# Fitting a nanobody to a polar patch on an HPt domain

A surface rich in serines and charged side chains poses a chemical problem: water already suits it well. A binder has to replace the hydrogen bonds it displaces and find partners for the charges, while covering what hydrophobic surface there is. This site, a patch of helices and loops on an HPt domain-containing protein from Bdellovibrionales, presents just that mixture.

The target sequence: MSEFKHVDKSAMLHLLEHAGDAGKDLIKSLLQLYESNTPGILSKMKEDIDSSSMGDLCQQAHSLKSSSMSLGAFKMAEVSASIENVLMKKQNREIEFFQEKLNELNQLFPITIEELEQVAKNMV

The starting nanobody: DVQLQESGGGSVQAGGSLTLSCTASGLVDRIESVGWYRQAPGKERELIATIESDDFTLYKDSVQGRFIITRDNTGDNTKSTVTLQMNRLKPEDTAVYYCNTNLKGTREQTWGQGTRVTVSS

Predicted structure:
Amino acid sequence: MSEFKHVDKSAMLHLLEHAGDAGKDLIKSLLQLYESNTPGILSKMKEDIDSSSMGDLCQQAHSLKSSSMSLGAFKMAEVSASIENVLMKKQNREIEFFQEKLNELNQLFPITIEELEQVAKNMV
Amino acid sequence: DVQLQESGGGSVQAGGSLTLSCTASGLVDRIESVGWYRQAPGKERELIATIESDDFTLYKDSVQGRFIITRDNTGDNTKSTVTLQMNRLKPEDTAVYYCNTNLKGTREQTWGQGTRVTVSS
């Protein structure tokens, strides 16, 4: 297991093994996109919860789950998946469930970025 | 595109019931969800109940089990009515209640004018 509590380095290791020097460029690009795009996704998720736009919320959660998995950000992916699963399966939950999960994502994100940067630094 | 008419507010004693109605007219086939919100004095407006186009419902924890949101599907359909049955009302439920619609494929919302609910001790 990785020493990092929020990031599994095996995702980036796989990219390097598969693509060599192109893998380093890909990691840099994915990390840059993740860092630049995720704040907007989190902001849209808040708007979706506040406006009862649950279809859009599900789409944002799916997108964040996918981008998080690509980089090994497993905590962000787990929380995003919990939102997506409840909405896809129409599980009976309070509105507060979604607010709490989004709050979790907002707290995780800066920690996750720091860990992703450290993992990437050790590989480039 | 969509116009909303709210009704049913008023004053009741604690323990009483009220039913709010929200009737949407215009392009009602475009509605993805209808939500009820409330704003108590000095507080932010909060979402308390929602009904999606497939009748999936969500409630705020403080109203779960007391409030029931339903959609009236009485056929054809230049209008759509959503009701909020509010039971076992508490003074803390005192607020202006708003109906809101979200349209498919956009984040555009349409708001009602609000209806006041007062629950006395």

Residues are numbered sequentially along each chain, without an antibody numbering scheme. Every structure and outcome here is computed, and no affinity has been measured.

In the starting model, the binder's CDR2 loop lies against the target's Met54, Lys90 and Phe98, while CDR3 reaches the target's Asp48, Ser51 and Ser53. A script chooses the swaps, and each variant is compared with the parent sequence, meaning the best design up to that point.

## 1. Positions 58 and 109

Q: What happens with tryptophan in place of the binder's Leu58 and serine in place of its Gln109?

A: The variant underperforms in silico by a wide margin. In the parent, Leu58 of CDR2 rests against the target's Met54 and Phe98, and Gln109 of CDR3 against the target's Ser51. The variant yields no reliable bound structure. Tryptophan may be too bulky, or serine too short, but the two effects cannot be separated.

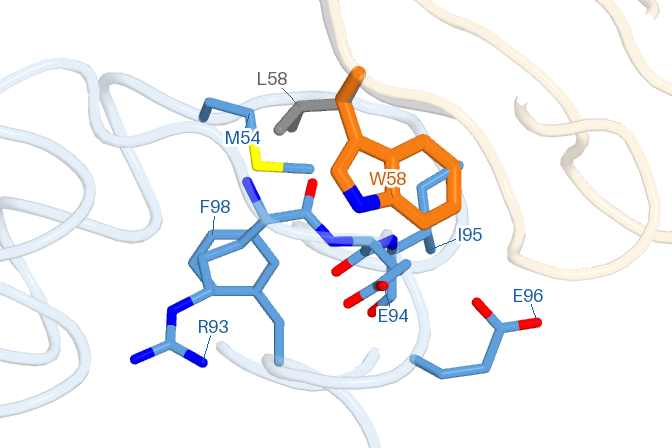
Tryptophan in place of Leu58, overlaid on the parent's pose near the target's Met54 and Phe98, with the old side chain gray, the new one orange and target residues blue. These views use one predicted model apiece and draw its polar contacts as dashes; the text counts only contacts that most of the models share.

## 2. Positions 54 and 58

Q: How does the binder fare with asparagine in place of Asp54 and phenylalanine in place of Leu58?

A: It underperforms heavily in silico, and its placement on the target is uncertain. Asparagine lacks the charge behind Asp54's salt bridge to the target's Lys90. Phenylalanine stays hydrophobic, but puts a flat ring where a branched chain fitted. Either could be responsible.

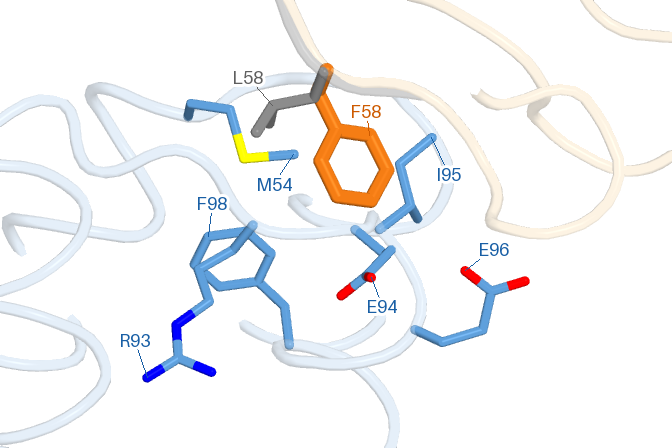
Phenylalanine in place of Leu58, overlaid on the parent's pose beside the target's Met54, Ile95 and Phe98.

## 3. Positions 52 and 102

Q: What about leucine in place of the binder's Glu52 and arginine in place of its Asn102?

A: This pair also underperforms badly in silico. Leu52, in CDR2, lies against the target's Met54 as glutamate did. Arg102, in CDR3, still hydrogen-bonds to the target's Ser53 and now leans on it, but loses asparagine's packing and backbone hydrogen bond at the target's Ser51. The binder's Gln109 leaves that serine too. Losing hold there may matter, though leucine could share the blame.

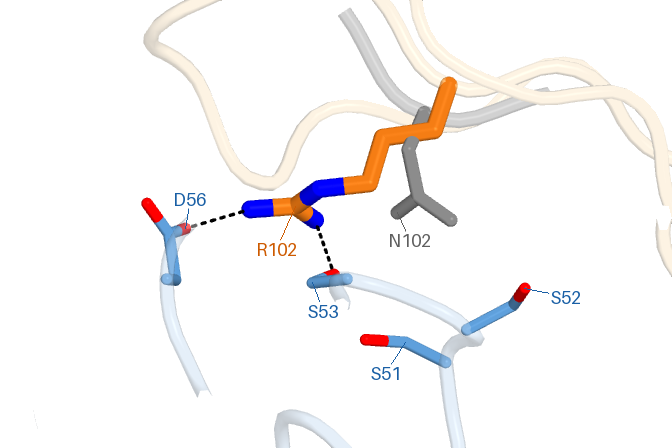
Arginine in place of Asn102, with the target's Ser51, Ser52, Ser53 and Asp56.

## 4. Positions 32 and 56

Q: What comes of isoleucine in place of the binder's Glu32 and tyrosine in place of its Phe56?

A: The variant outperforms in silico and becomes the parent sequence, with both swaps. In CDR1, Glu32 only grazed the target's Gly55, and isoleucine makes no lasting contact. In CDR2, Tyr56 keeps the ring against the target's Lys90, adds packing on Leu87 and hydrogen-bonds to the backbone of Gln91. Tyrosine's hydroxyl is an appealing explanation, but this variant cannot assign the credit.

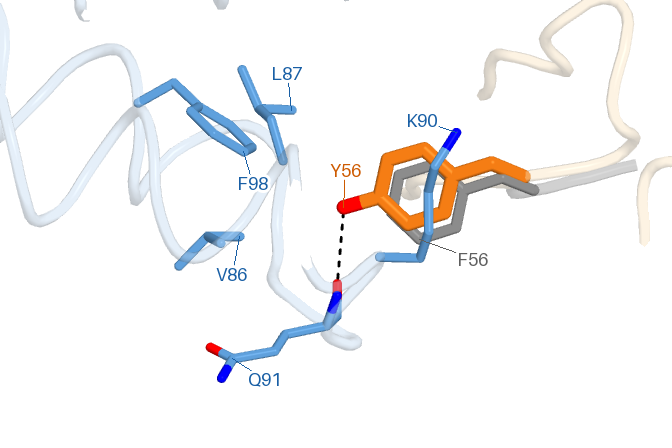
Tyrosine in place of Phe56, with the target's Leu87, Lys90 and Gln91.

## 5. Positions 54 and 58

Q: How do proline in place of the binder's Asp54 and tryptophan in place of its Leu58 perform?

A: In silico they underperform by a large margin, leaving no dependable model of the complex. Proline cannot form the salt bridge to the target's Lys90, and it restricts the loop's backbone. Tryptophan again adds bulk beside the target's Met54 and Phe98, but is again not tested alone.

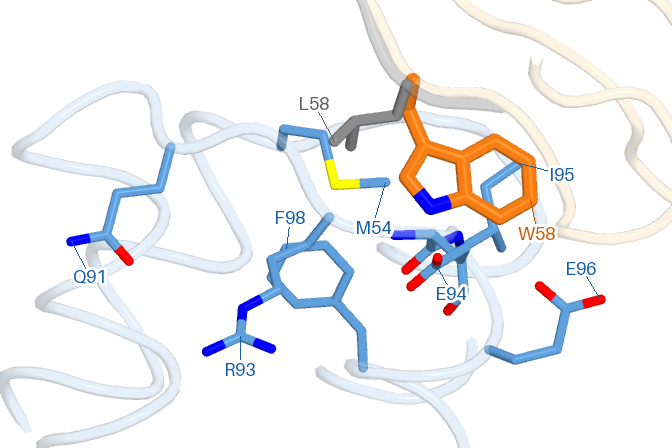
Tryptophan in place of Leu58, overlaid on the parent's pose among the target's Met54, Ile95 and Phe98.

## 6. Position 52

Q: What does glutamine in place of the binder's Glu52 do?

A: It outperforms in silico and is carried forward. Gln52 still lies against the target's Met54, and now hydrogen-bonds to the backbone of the target's Ser52 and Met54. The binder's Arg107 also packs against the target's Lys44. Glutamine has nearly glutamate's shape, but its neutral amide can donate hydrogen bonds as well as accept them, which probably suits this exposed backbone.

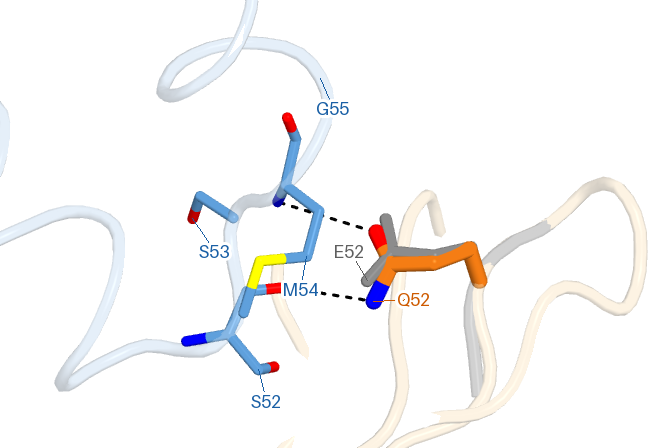
Glutamine in place of Glu52, with the target's Ser52, Ser53, Met54 and Gly55.

## 7. Position 102

Q: What is the effect of tyrosine in place of the binder's Asn102?

A: The variant underperforms severely in silico. Asparagine hydrogen-bonds to the backbone of the target's Ser51 in the parent, whereas the tyrosine variant has no trustworthy docked arrangement. Tyrosine can hydrogen-bond too, but its hydroxyl sits beyond a large, rigid ring. A compact polar side chain probably fits better.

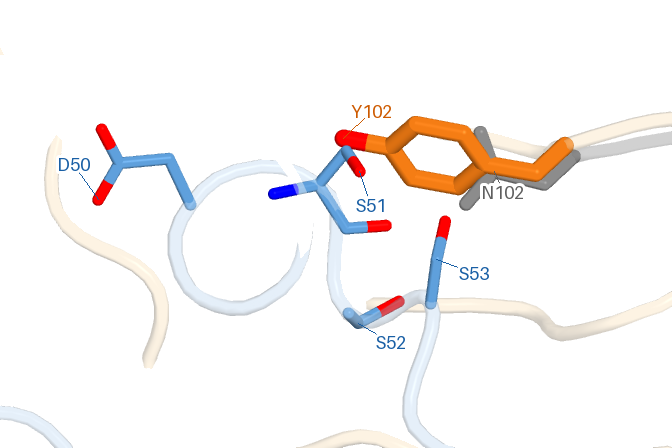
Tyrosine in place of Asn102, overlaid on the parent's pose by the target's Asp50, Ser51, Ser52 and Ser53.

## 8. Position 56

Q: How does methionine in place of the binder's Tyr56 compare?

A: It underperforms in silico. Methionine preserves the packing against the target's Leu87 and Lys90, but the hydrogen bond to the backbone of Gln91 disappears. Covering those side chains seems to be only part of the job, with tyrosine's hydroxyl, its ring or both supplying the rest.

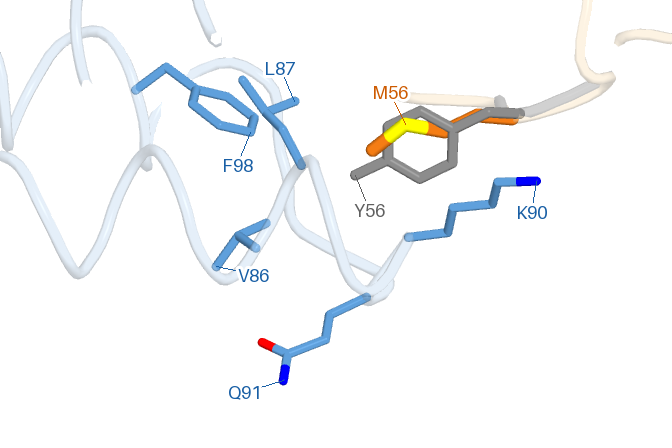
Methionine in place of Tyr56, with the target's Leu87, Lys90 and Gln91.

## 9. Position 52

Q: What follows from phenylalanine in place of the binder's Gln52?

A: The design underperforms sharply in silico, with no credible binding geometry. Phenylalanine might seem a natural neighbour for the target's Met54. However, its side chain cannot replace glutamine's hydrogen bonds to the target's backbone, and the ring may crowd that stretch.

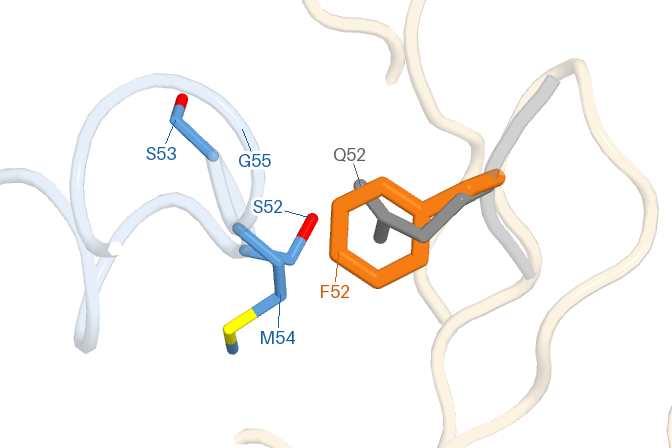
Phenylalanine in place of Gln52, overlaid on the parent's pose near the target's Ser52 and Met54.

## 10. Positions 58 and 102

Q: What happens with proline in place of the binder's Leu58 and glycine in place of its Asn102?

A: Together they underperform greatly in silico, and the complex cannot be modelled with confidence. Proline lacks leucine's reach toward the target's Met54 and Phe98, and may distort the backbone. Glycine removes the amide that bonded to the target's Ser51. Each is a plausible cause.

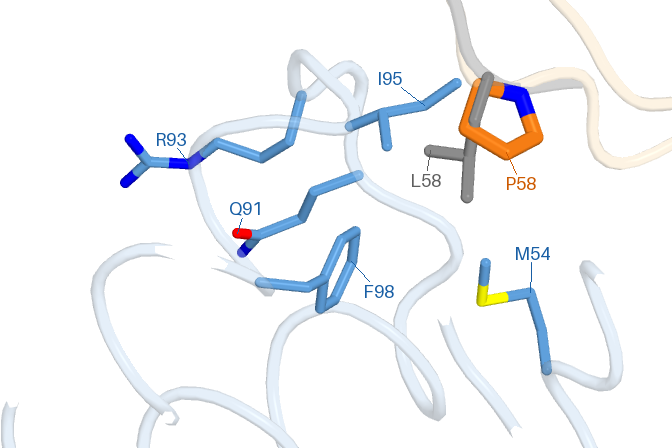
Proline in place of Leu58, overlaid on the parent's pose near the target's Met54, Ile95 and Phe98.

## 11. Position 52

Q: And histidine in place of the binder's Gln52?

A: This swap underperforms by a long way in silico, again without a reliable bound structure. Histidine can both donate and accept hydrogen bonds, so polarity alone appears insufficient. Its stiff ring probably cannot meet the backbone of the target's Ser52 and Met54 as glutamine's flexible arm does.

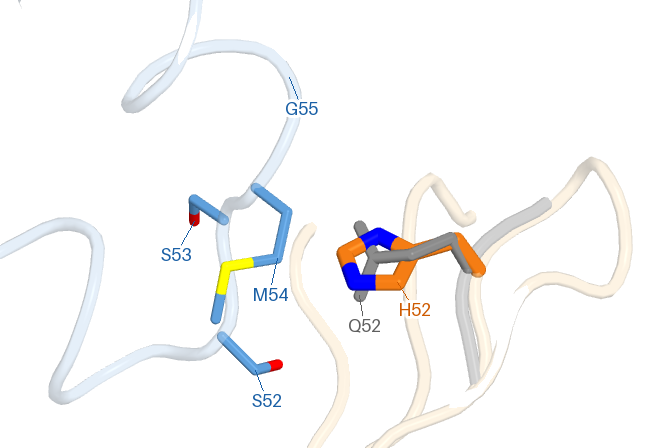
Histidine in place of Gln52, overlaid on the parent's pose beside the target's Ser52, Ser53 and Met54.

## 12. Position 32

Q: What does glutamate in place of the binder's Ile32, a return to the starting residue, do?

A: It outperforms in silico, giving a new parent sequence. Glutamate merely brushes the target's Gly55, where isoleucine had no stable contact. Farther off, the binder's Arg107 stops packing against the target's Lys44 and settles against Asp56, forming a salt bridge. The direct contacts explain little, so the benefit may be indirect. The result also suggests that tyrosine drove the gain in variant 4.

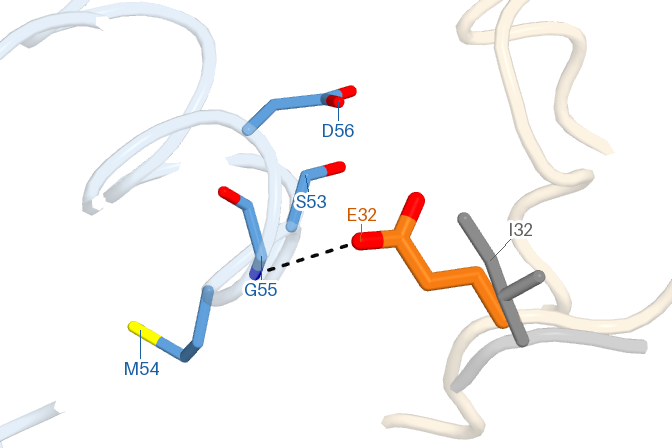
Glutamate in place of Ile32, with the target's Ser53, Gly55 and Asp56.

## 13. Position 32

Q: How does threonine in place of the binder's Glu32 fare?

A: It roughly ties in silico, so glutamate stays. Thr32 has no persistent contact with the target. The binder's Tyr37 and Gln109 gain hydrogen bonds to the backbone of the target's Ser51, and its Arg107 trades packing on the target's Asp56 for Lys44. These shifts bring no net gain, and a negative charge at position 32 seems dispensable.

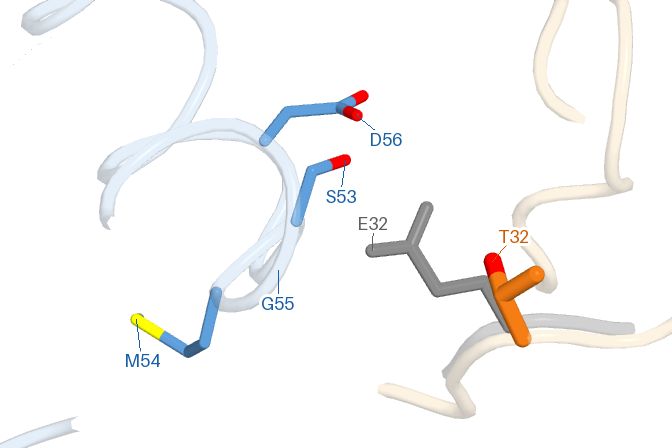
Threonine in place of Glu32, with the target's Ser53, Gly55 and Asp56.

## 14. Positions 52 and 59

Q: What results from arginine in place of both Gln52 and Tyr59 in the binder?

A: In silico, the variant underperforms substantially. Arg59, in CDR2, keeps the hydrogen bond to the target's Ile95, which runs between backbones. Arg52 loses glutamine's hydrogen bonds and only skims the target's Met54, Leu87 and Lys90.

The binder's Ser33 and Thr50 each lose a contact with the target's Ser52, and its Arg107 stops packing on the target's Asp56, though its Tyr37 gains a bond to the target's Ser51 backbone. The long, charged Arg52 is the likelier cause, but it is not isolated.

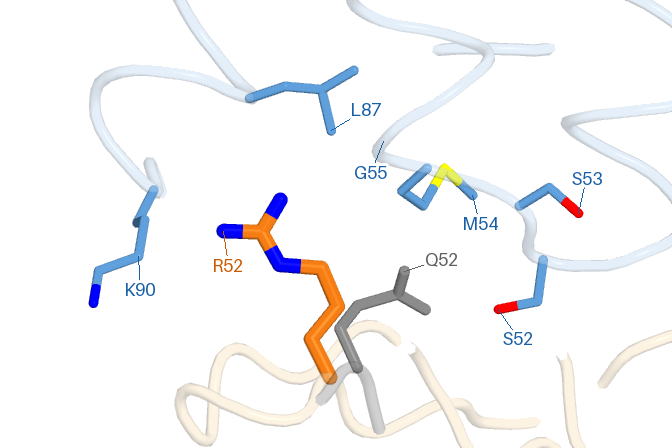
Arginine in place of Gln52, with the target's Ser52, Met54, Leu87 and Lys90.

## 15. Position 32

Q: What is the outcome of histidine in place of the binder's Glu32?

A: The variant runs about level with the parent in silico and is not kept. Histidine does more than glutamate's light touch, lying against the target's Ser53 and hydrogen-bonding to the backbone of Gly55. Perhaps these contacts only repay the cost of displacing water. All the polar residues tried here perform similarly.

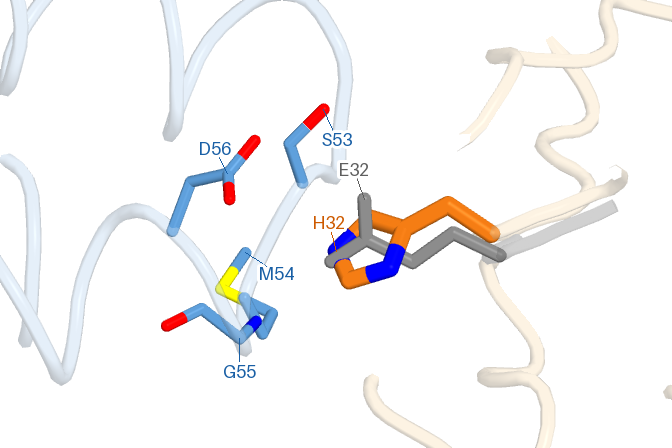
Histidine in place of Glu32, with the target's Ser53 and Gly55.

## 16. Position 56

Q: How does arginine in place of the binder's Tyr56 perform?

A: It underperforms drastically in silico. Arginine packs against the target's Leu87 and Lys90 and hydrogen-bonds to the backbone of Leu87, but loses tyrosine's bond to Gln91. It also brings a positive charge close to that lysine. Repulsion could explain why it falls much further than neutral methionine did.

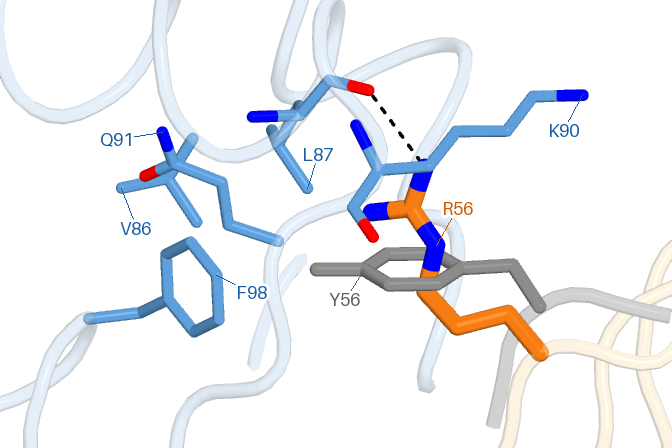
Arginine in place of Tyr56, with the target's Leu87, Lys90 and Gln91.

## What the target wants from a binder

The best design is variant 12: DVQLQESGGGSVQAGGSLTLSCTASGLVDRIESVGWYRQAPGKERELIATIQSDDYTLYKDSVQGRFIITRDNTGDNTKSTVTLQMNRLKPEDTAVYYCNTNLKGTREQTWGQGTRVTVSS

It differs from the start only by glutamine in place of Glu52 and tyrosine in place of Phe56. It far outperforms the starting nanobody in silico, and its interface is predicted with confidence.

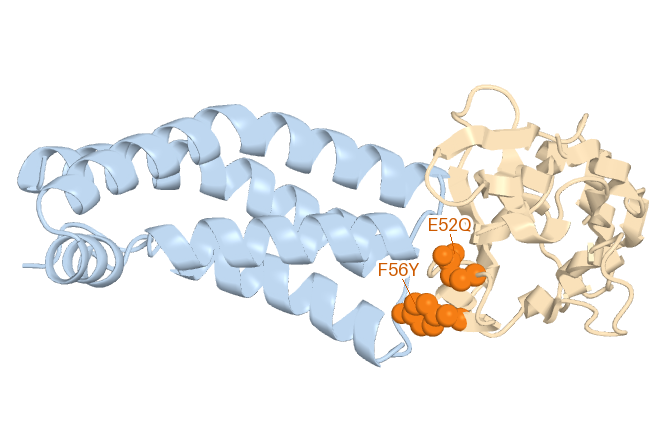
The final complex, with the target pale blue, the binder pale orange and the side chains that differ from the start as orange spheres.

The predictions favor side chains that reach the target's backbone without crowding it. At binder position 52, that means a slim, neutral amide: glutamine covers the target's Met54 and bonds to the backbone there and at Ser52. At binder position 56, tyrosine lies along the target's Lys90 and bonds to Gln91. At binder position 102, compact asparagine suits the target's loop around Ser51 and Ser53.

The models also support keeping the binder's Leu58 against the target's Met54 and Phe98, and its Asp54 paired with the target's Lys90, although neither is ever swapped alone. The binder's Tyr59 joins backbones with the target's Ile95.

Several untested binder positions complete the modelled interface. Ser33 and Thr50 hydrogen-bond to the target's Ser52, Tyr37 to its Asp50 backbone, and Leu47 covers its Ser52 and Ile95. The binder's Lys60 pairs with the target's Glu96, and its Arg107 with the target's Asp48 and Asp56.

Binder position 32 is more forgiving, with polar residues favored over isoleucine. Elsewhere, the predictions argue against rings at binder position 52, bulk at 102, and giving up tyrosine at 56, especially for a positive charge beside the target's Lys90.